Side-chain substitutions in a minibinder against a tyrosine recombinase

The starting design was a 64-residue minibinder of three helices, modelled with its third helix lying along a largely helical surface of a bacterial Tyr recombinase domain-containing protein. All structures and effects on binding described here were computed, and none was measured.

Target sequence: MKPPKKIKNSARRVREHLTPAEIDALIHAAKSTGRHGLRDATMILMAFRHGLRVSELVSLRWSHVDLKQGLLYVVRLKNGIASQHPLFGPELRALRQLQRDYPDTDYIFMSERLSPMTTDTFRKIVARAGELAKIGMPIHPHMLRHSTGFKLANDGRDTRSIQHYLGHKNIQHTVRYTEIAAIRFKEFWND

Starting binder sequence: SDEEYEKKEEEFGKEFKELMKEFEKAKSDEEIKEALDDFFRKGYKIFGDKEIVFALFLIYFFYQ

Computed backbone of the complex, before any changes:
């Protein structure tokens, strides 16, 4: 018997984001394979935690990091002003180890031949990690960035803490606009 | 492809900039709601997926 609408999920739809558990599985798979497991795992972690574009991730330099204060300075294309993101224990430990593993480099993430990491190489790293983690769909770097947004939407984050973290100029406007946006998003797509 | 995706994000970023300008001009919650509806419609035209549009809005609003 064949149901009229029963098709394998993999054949019908591909998600464009990962759950937090799938992110953890991806990081674990990347860390446990190849000669550069710590580097690859750290790239995935930071892309997810900071919502980085692939171009921003591979362009990160040690001058963008303050390991003593636990700060990452991110330059965004939107306005050209660097924003400050906190770095937490796992990232700090990983970054300190990477600095020891790849001494005297300008870029944080270096290739095997000690040139800067490329977007193409990171795409291959992510795709392989997804296969090894058996996630059941192809994984692309932009999905890491989408996953950041889905986590923000799903966790009901304390908007005040997020605004403080990101250095927003007017906290009350940010809370008001995001609350209205969530309501309009739900209502806009209703009949 | 990655190039197609980056072009979609560039277009989305331009629409997000326009949304921020509309927020500055708005004198009422109704004007904010109208600007958001217009933005979500345009974002849907770009990505074809309403949940991706909302996820990216949050990233642009909070992380950029």

Binder helix 3 covered the target from R145 to A153 and ended near target H50 and H85. Helix 2 rested against the target's C-terminal region, from R176 to W189, while helix 1 reached target R53, R123 and H146. Each candidate was compared with the template, the best design up to that point. Substitutions always refer to the binder, and the residues they touch belong to the target.

The first candidate was Y44W+F62N. Binder Y44 had rested on target W189, and F62 had sat among target T159, I162, L166, T174 and T178. Predicted binding was reduced. The binder shifted, W44 found no stable partner, and N62 only grazed target L152 and S161. Both sites lost nonpolar contact, so either could have been responsible.

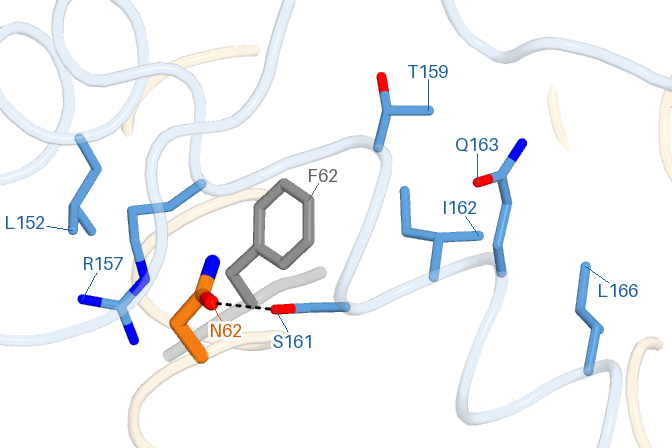
F62N near target L152, S161, I162 and L166, with the old side chain in gray, the new one in orange and target residues in blue. Here and below, any dashes link polar atoms that lie close in one sampled model; a bond that most other predictions lack is treated as absent in the text.

I59Q+F62S changed the same phenylalanine along with I59, which had lain against target R145, T148 and G149. Computed binding went down sharply. The binder could not be placed reliably, leaving no contacts to interpret. A polar amide may have been a poor fit against this closely covered target helix.

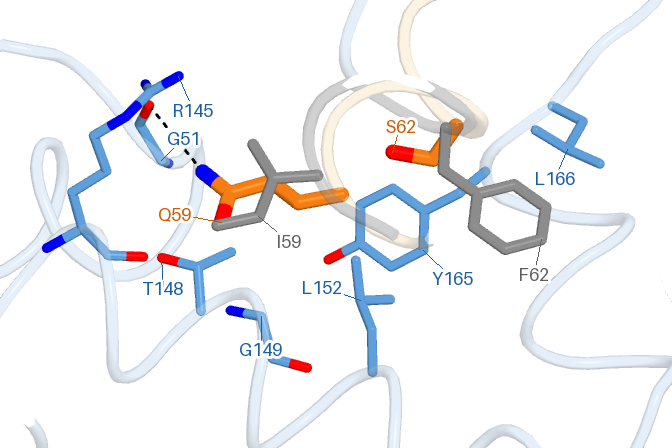
I59Q+F62S beside target R145, T148, G149 and L166.

In K50P+F62A, the lysine replaced alongside F62 had touched target F185 and W189. The pair was computed to be unfavorable. P50 kept both aromatic partners, but A62 reached only target L166, and binder Y63 lost its packing on target T148, L152 and L166. This suggested a loosening at the end of helix 3.

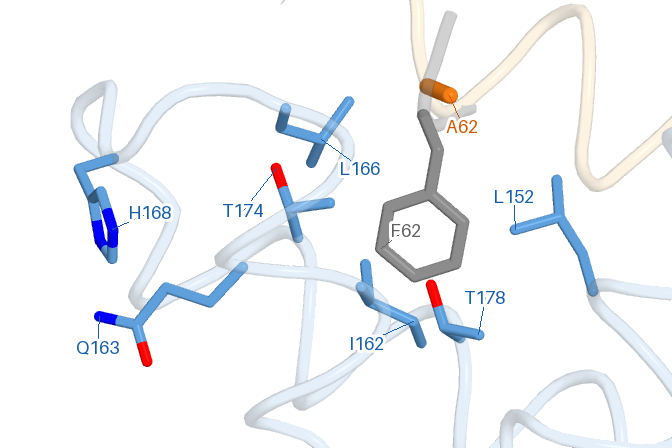
F62A among target I162, L166, T174 and T178.

E51D+F62S+Y63F involved E51, which had touched target F150, and both terminal aromatics, of which Y63 had met target H50, H85, T148, L152 and L166. Predicted binding was essentially unchanged. D51 stayed on F150, S62 touched L166 and kept a backbone hydrogen bond to target H168, and F63 lay against H50, G51, H85 and T148. A ring at position 62 was thus dispensable here, although another substitution may have offset its loss.

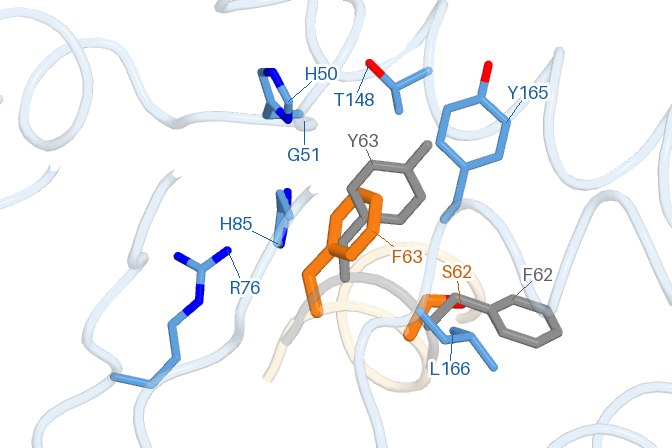
F62S+Y63F with target H50, G51, H85, T148 and L166.

K50L+F62M put aliphatic side chains in place of the lysine on target F185 and W189 and the phenylalanine near target I162. Computed binding went down. L50 touched target P4, F188 and W189 but not F185, and M62 retained I162, L166 and T174. Nonpolar character alone was apparently insufficient, perhaps because shape also mattered at one or both sites.

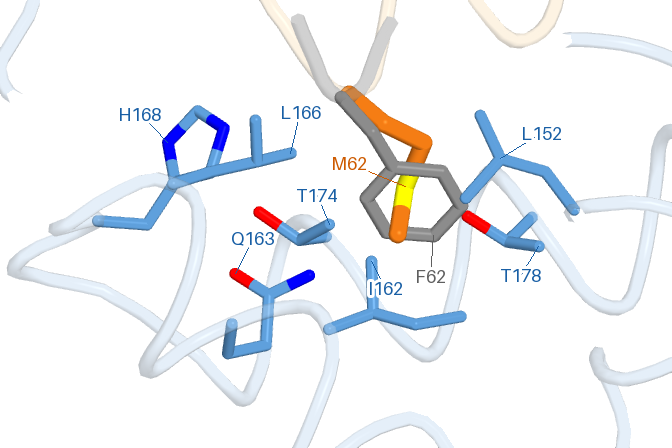
F62M facing target I162, L166 and T174.

E51I+A55M altered two neighbors of target F150, with A55 also sitting on target G149. The combination was computed to be strongly unfavorable, and no dependable binding arrangement emerged. An alanine facing a glycine lets helices approach closely, so methionine may have been too large, although its effect could not be separated from that of E51I.

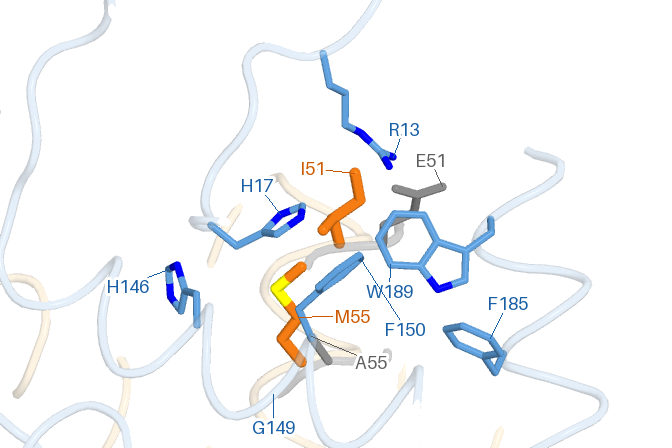
E51I+A55M near target H146, G149 and F150.

The next candidate was F16V+I52V+F62E. Binder F16 had made no lasting target contact, I52 had touched target E16 and H146, and F62 had occupied its site by I162. Predicted binding stayed about level. V16 remained off the interface, V52 kept the same partners, and E62 only skimmed the target. Elsewhere, binder L56 gained target R145 and Y63 formed a backbone hydrogen bond to target S83, which may have compensated for the missing ring.

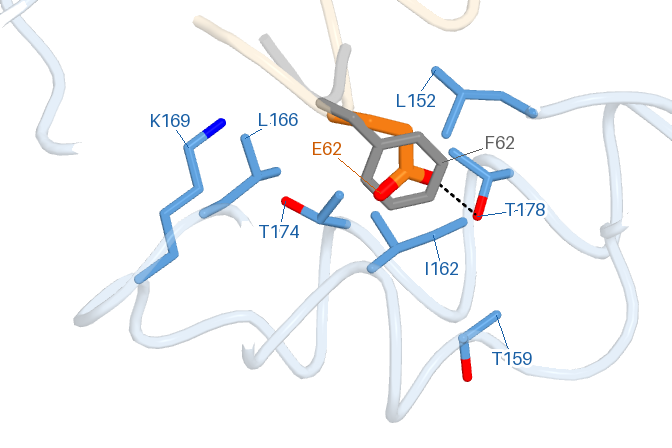
F62E near target L152, I162, T174 and T178.

D37G+R41M lay in helix 2, where D37 had formed a salt bridge with target R184 and both residues had touched target F188. Predicted binding was reduced. G37 and M41 made only marginal contact, and a new salt bridge from binder K33 to target E187 evidently did not make up the difference. Glycine's low helix propensity may have added to the cost.

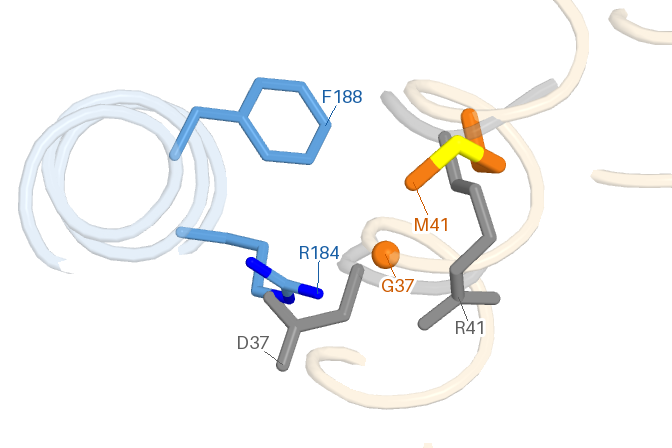
D37G+R41M opposite target R184 and F188.

Y5F+F62S removed the ring at position 62 and the hydroxyl of Y5, a residue that had rested on target H142 and H146 and hydrogen-bonded to H146. Computed binding went down steeply, with no trustworthy placement of the binder. Since F62S had been tolerated in another combination, the loss of that hydrogen bond was a plausible contributor.

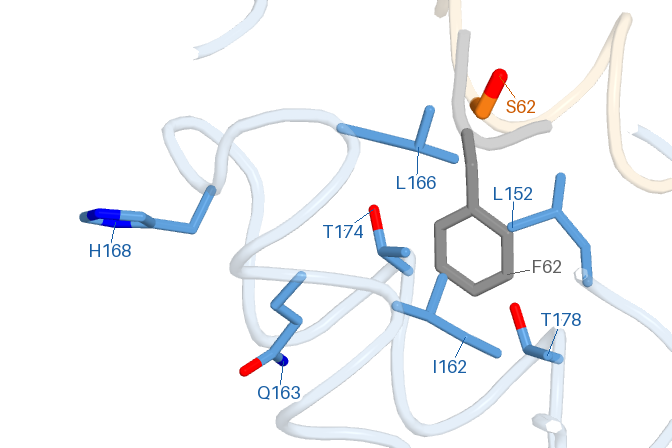
F62S near target I162, L166, H168 and T174.

I59V+Y63F trimmed a methyl group from the residue on target R145, T148 and G149, and a hydroxyl from the ring by target H50 and H85. Predicted binding was improved, and this candidate replaced the starting design as the template. V59 still touched R145 and T148, while F63 kept the tyrosine's contacts and added target G51. Slightly smaller nonpolar groups may have seated the helix more comfortably.

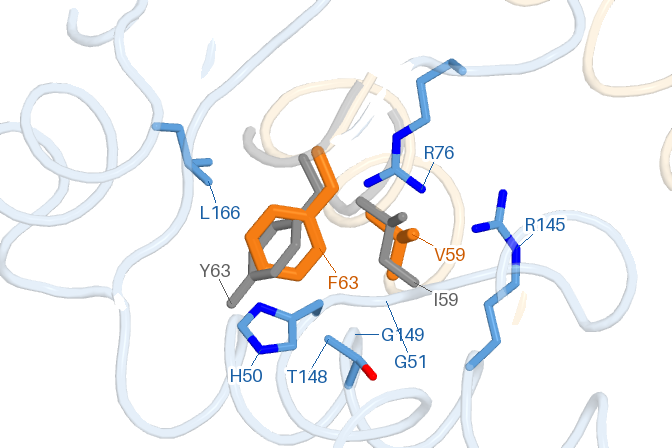
I59V+Y63F against target H50, G51, R145 and T148.

D2W+G13E+F40W followed. Binder D2 had paired with target R123, G13 had lacked a steady partner, and F40 had lain on target R184, F185 and F188. Computed binding went up, and all three substitutions entered the template. W2 rested against R123, E13 formed a salt bridge with target R53 and touched L77, and W40 covered target A181, F185 and F188. Binder R41 and Y44 also reached target M1 and P4, respectively. The added charge pair and the broader rings were both plausible sources of the gain.

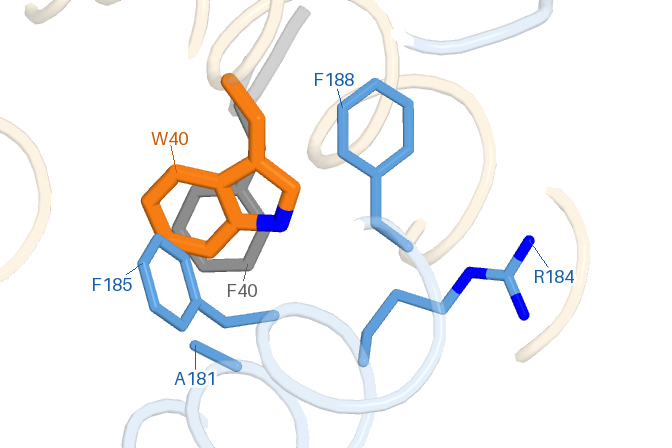
F40W beside target A181, R184, F185 and F188.

In E51Y+F57V+F61I, the old glutamate had touched target F150, F57 had touched target A181, and F61 had spanned target T174, Y177 and T178. Predicted binding was greatly reduced. Y51 remained on F150, but V57 lost steady contact and I61 kept only Y177. The binder also moved, and its D29 lost a salt bridge to target R176. The shorter, branched side chains probably could not fill the space left by the rings.

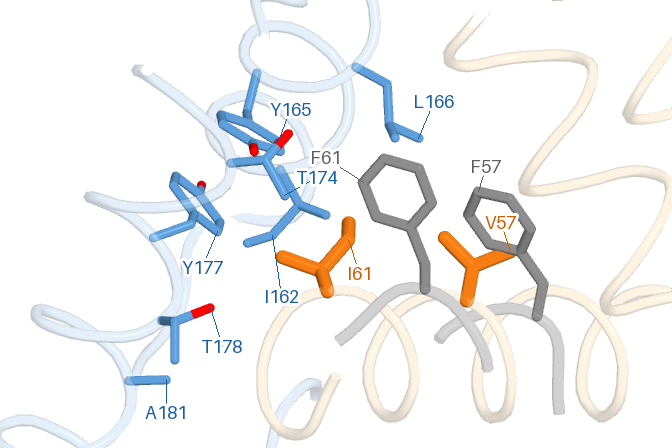
F57V+F61I facing target T174, Y177, T178 and A181.

W2E+E13G+F62S replaced the tryptophan on target R123, the glutamate paired with target R53, and the ring among target L152, I162, L166, T174 and T178. This set was computed to be unfavorable. E2 hydrogen-bonded to target H142, G13 had no lasting partner, and S62 touched only L166. The lost salt bridge and the reduced packing could each have contributed.

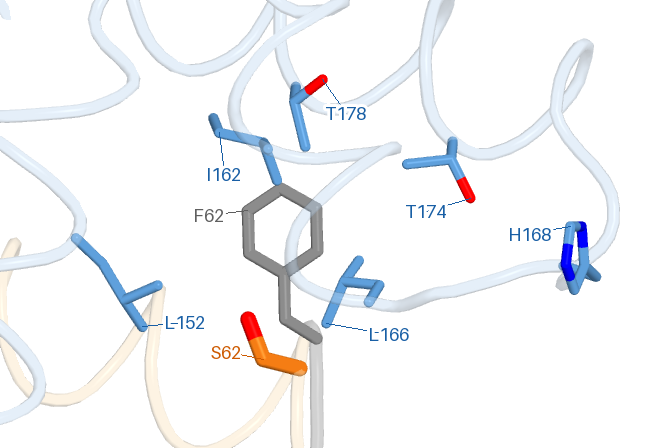
F62S with target L152, I162, L166 and T178.

K50P+Y60Q+F61M changed both ends of helix 3. Binder K50 had lain on target F185 and W189, close to the like charge of target K6. Y60 had hydrogen-bonded to target R53, and F61 had covered target T174, Y177 and T178. The candidate was computed to be favorable and became the template. P50 fitted against K6, F185 and W189, Q60 only brushed R53 and R145, and M61 kept Y177 and T178. Proline, often tolerated at the start of a helix, may have relieved charge repulsion. Its earlier, unfavorable appearance had been with F62A, on a template that lacked the close approach to K6.

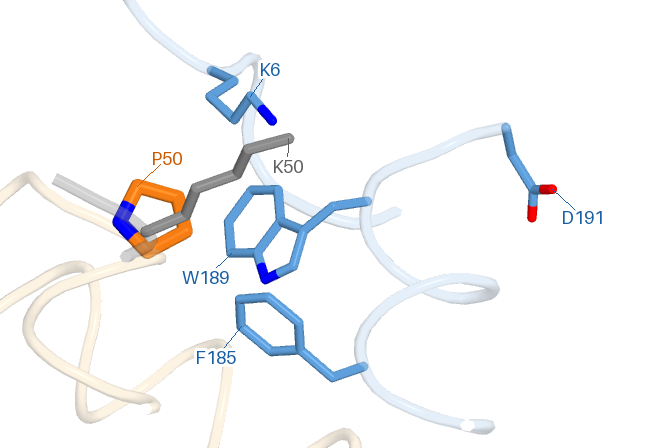
K50P next to target K6, F185 and W189.

In W2L+F23E+F63S, W2 had touched target R123 and F23 had touched target Y177. F63 had lain on target H50, H85 and Y165, with backbone hydrogen bonds to R76 and S83. Computed binding went down. L2 moved to target V54 and T119, E23 stayed by Y177, and S63 kept only the bond to S83. Losing the ring against the histidines was a likely cost, though it was not tested alone.

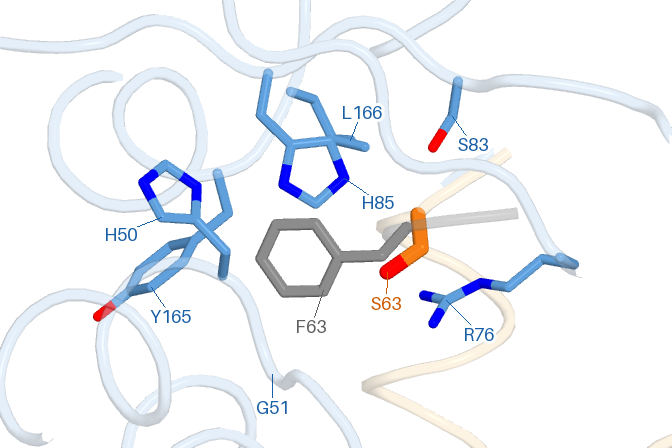
F63S near target H50, R76, S83, H85 and Y165.

W40F+A55S+F62S altered the tryptophan on target A181, F185 and F188, the alanine on target G149 and F150, and the ring by target I162 and L166. A large reduction in predicted binding followed. F40 resumed its original contacts, S55 kept the alanine's neighbors, and S62 made only a backbone hydrogen bond to target H85. The contacts did not fully explain the size of the drop, though burying a hydroxyl at position 55 may have compounded the lost packing.

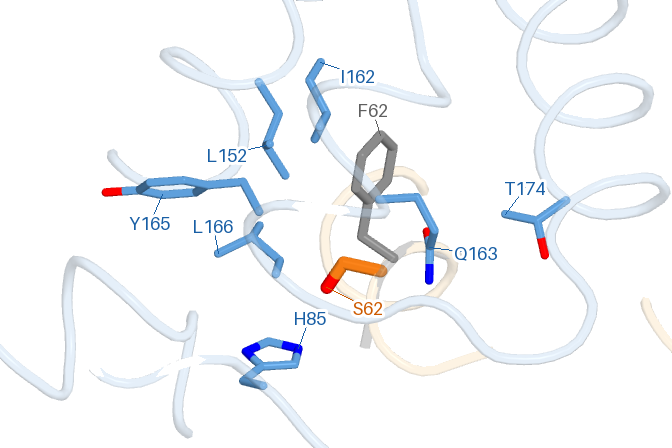
F62S in the region of target H85, I162, Y165 and L166.

The best design overall was the template produced by K50P+Y60Q+F61M. It carried D2W+G13E+F40W+K50P+I59V+Y60Q+F61M+Y63F relative to the start, and its predicted binding was greatly improved, with a confidently modelled interface.

Final binder sequence: SWEEYEKKEEEFEKEFKELMKEFEKAKSDEEIKEALDDFWRKGYKIFGDPEIVFALFLVQMFFQ

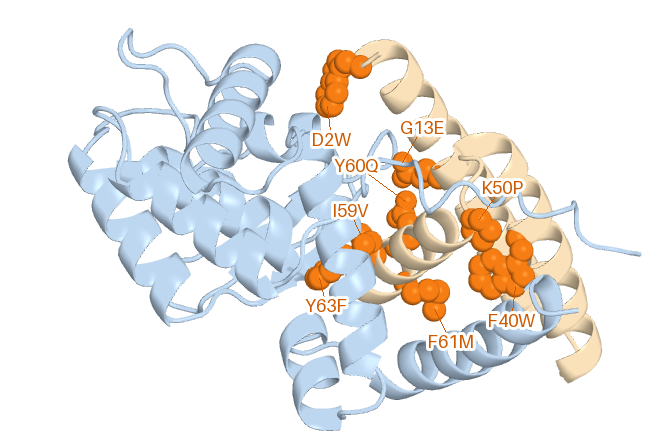
The whole final complex, with the target in pale blue, the binder in pale orange and the side chains that differ from the start as orange spheres.

Because substitutions always came in groups, the preferences at single positions remained inferences. The predictions favored a closely fitting, nonpolar helix 3, with alanine at binder position 55 over target G149, valine at 59 by target T148, and phenylalanine at 63 against target H50 and H85. Phenylalanine at 57 and methionine or phenylalanine at 61 suited the target surface from Y177 to A181. Phenylalanine was the safest choice at 62, although serine and glutamate were each tolerated in one combination.

Around that core, the predictions favored binder W40 and P50 against the target's C-terminal aromatics, W2 on target R123, Y5 on target H146, and acidic residues at 9, 13 and 37 facing the target arginines R53, R145 and R184. They disfavored combinations that put bulk or polarity at 55, made 59 polar, shortened 57 and 61 together, removed the hydroxyl at 5 or the ring at 63, or replaced a salt-bridging residue with glycine.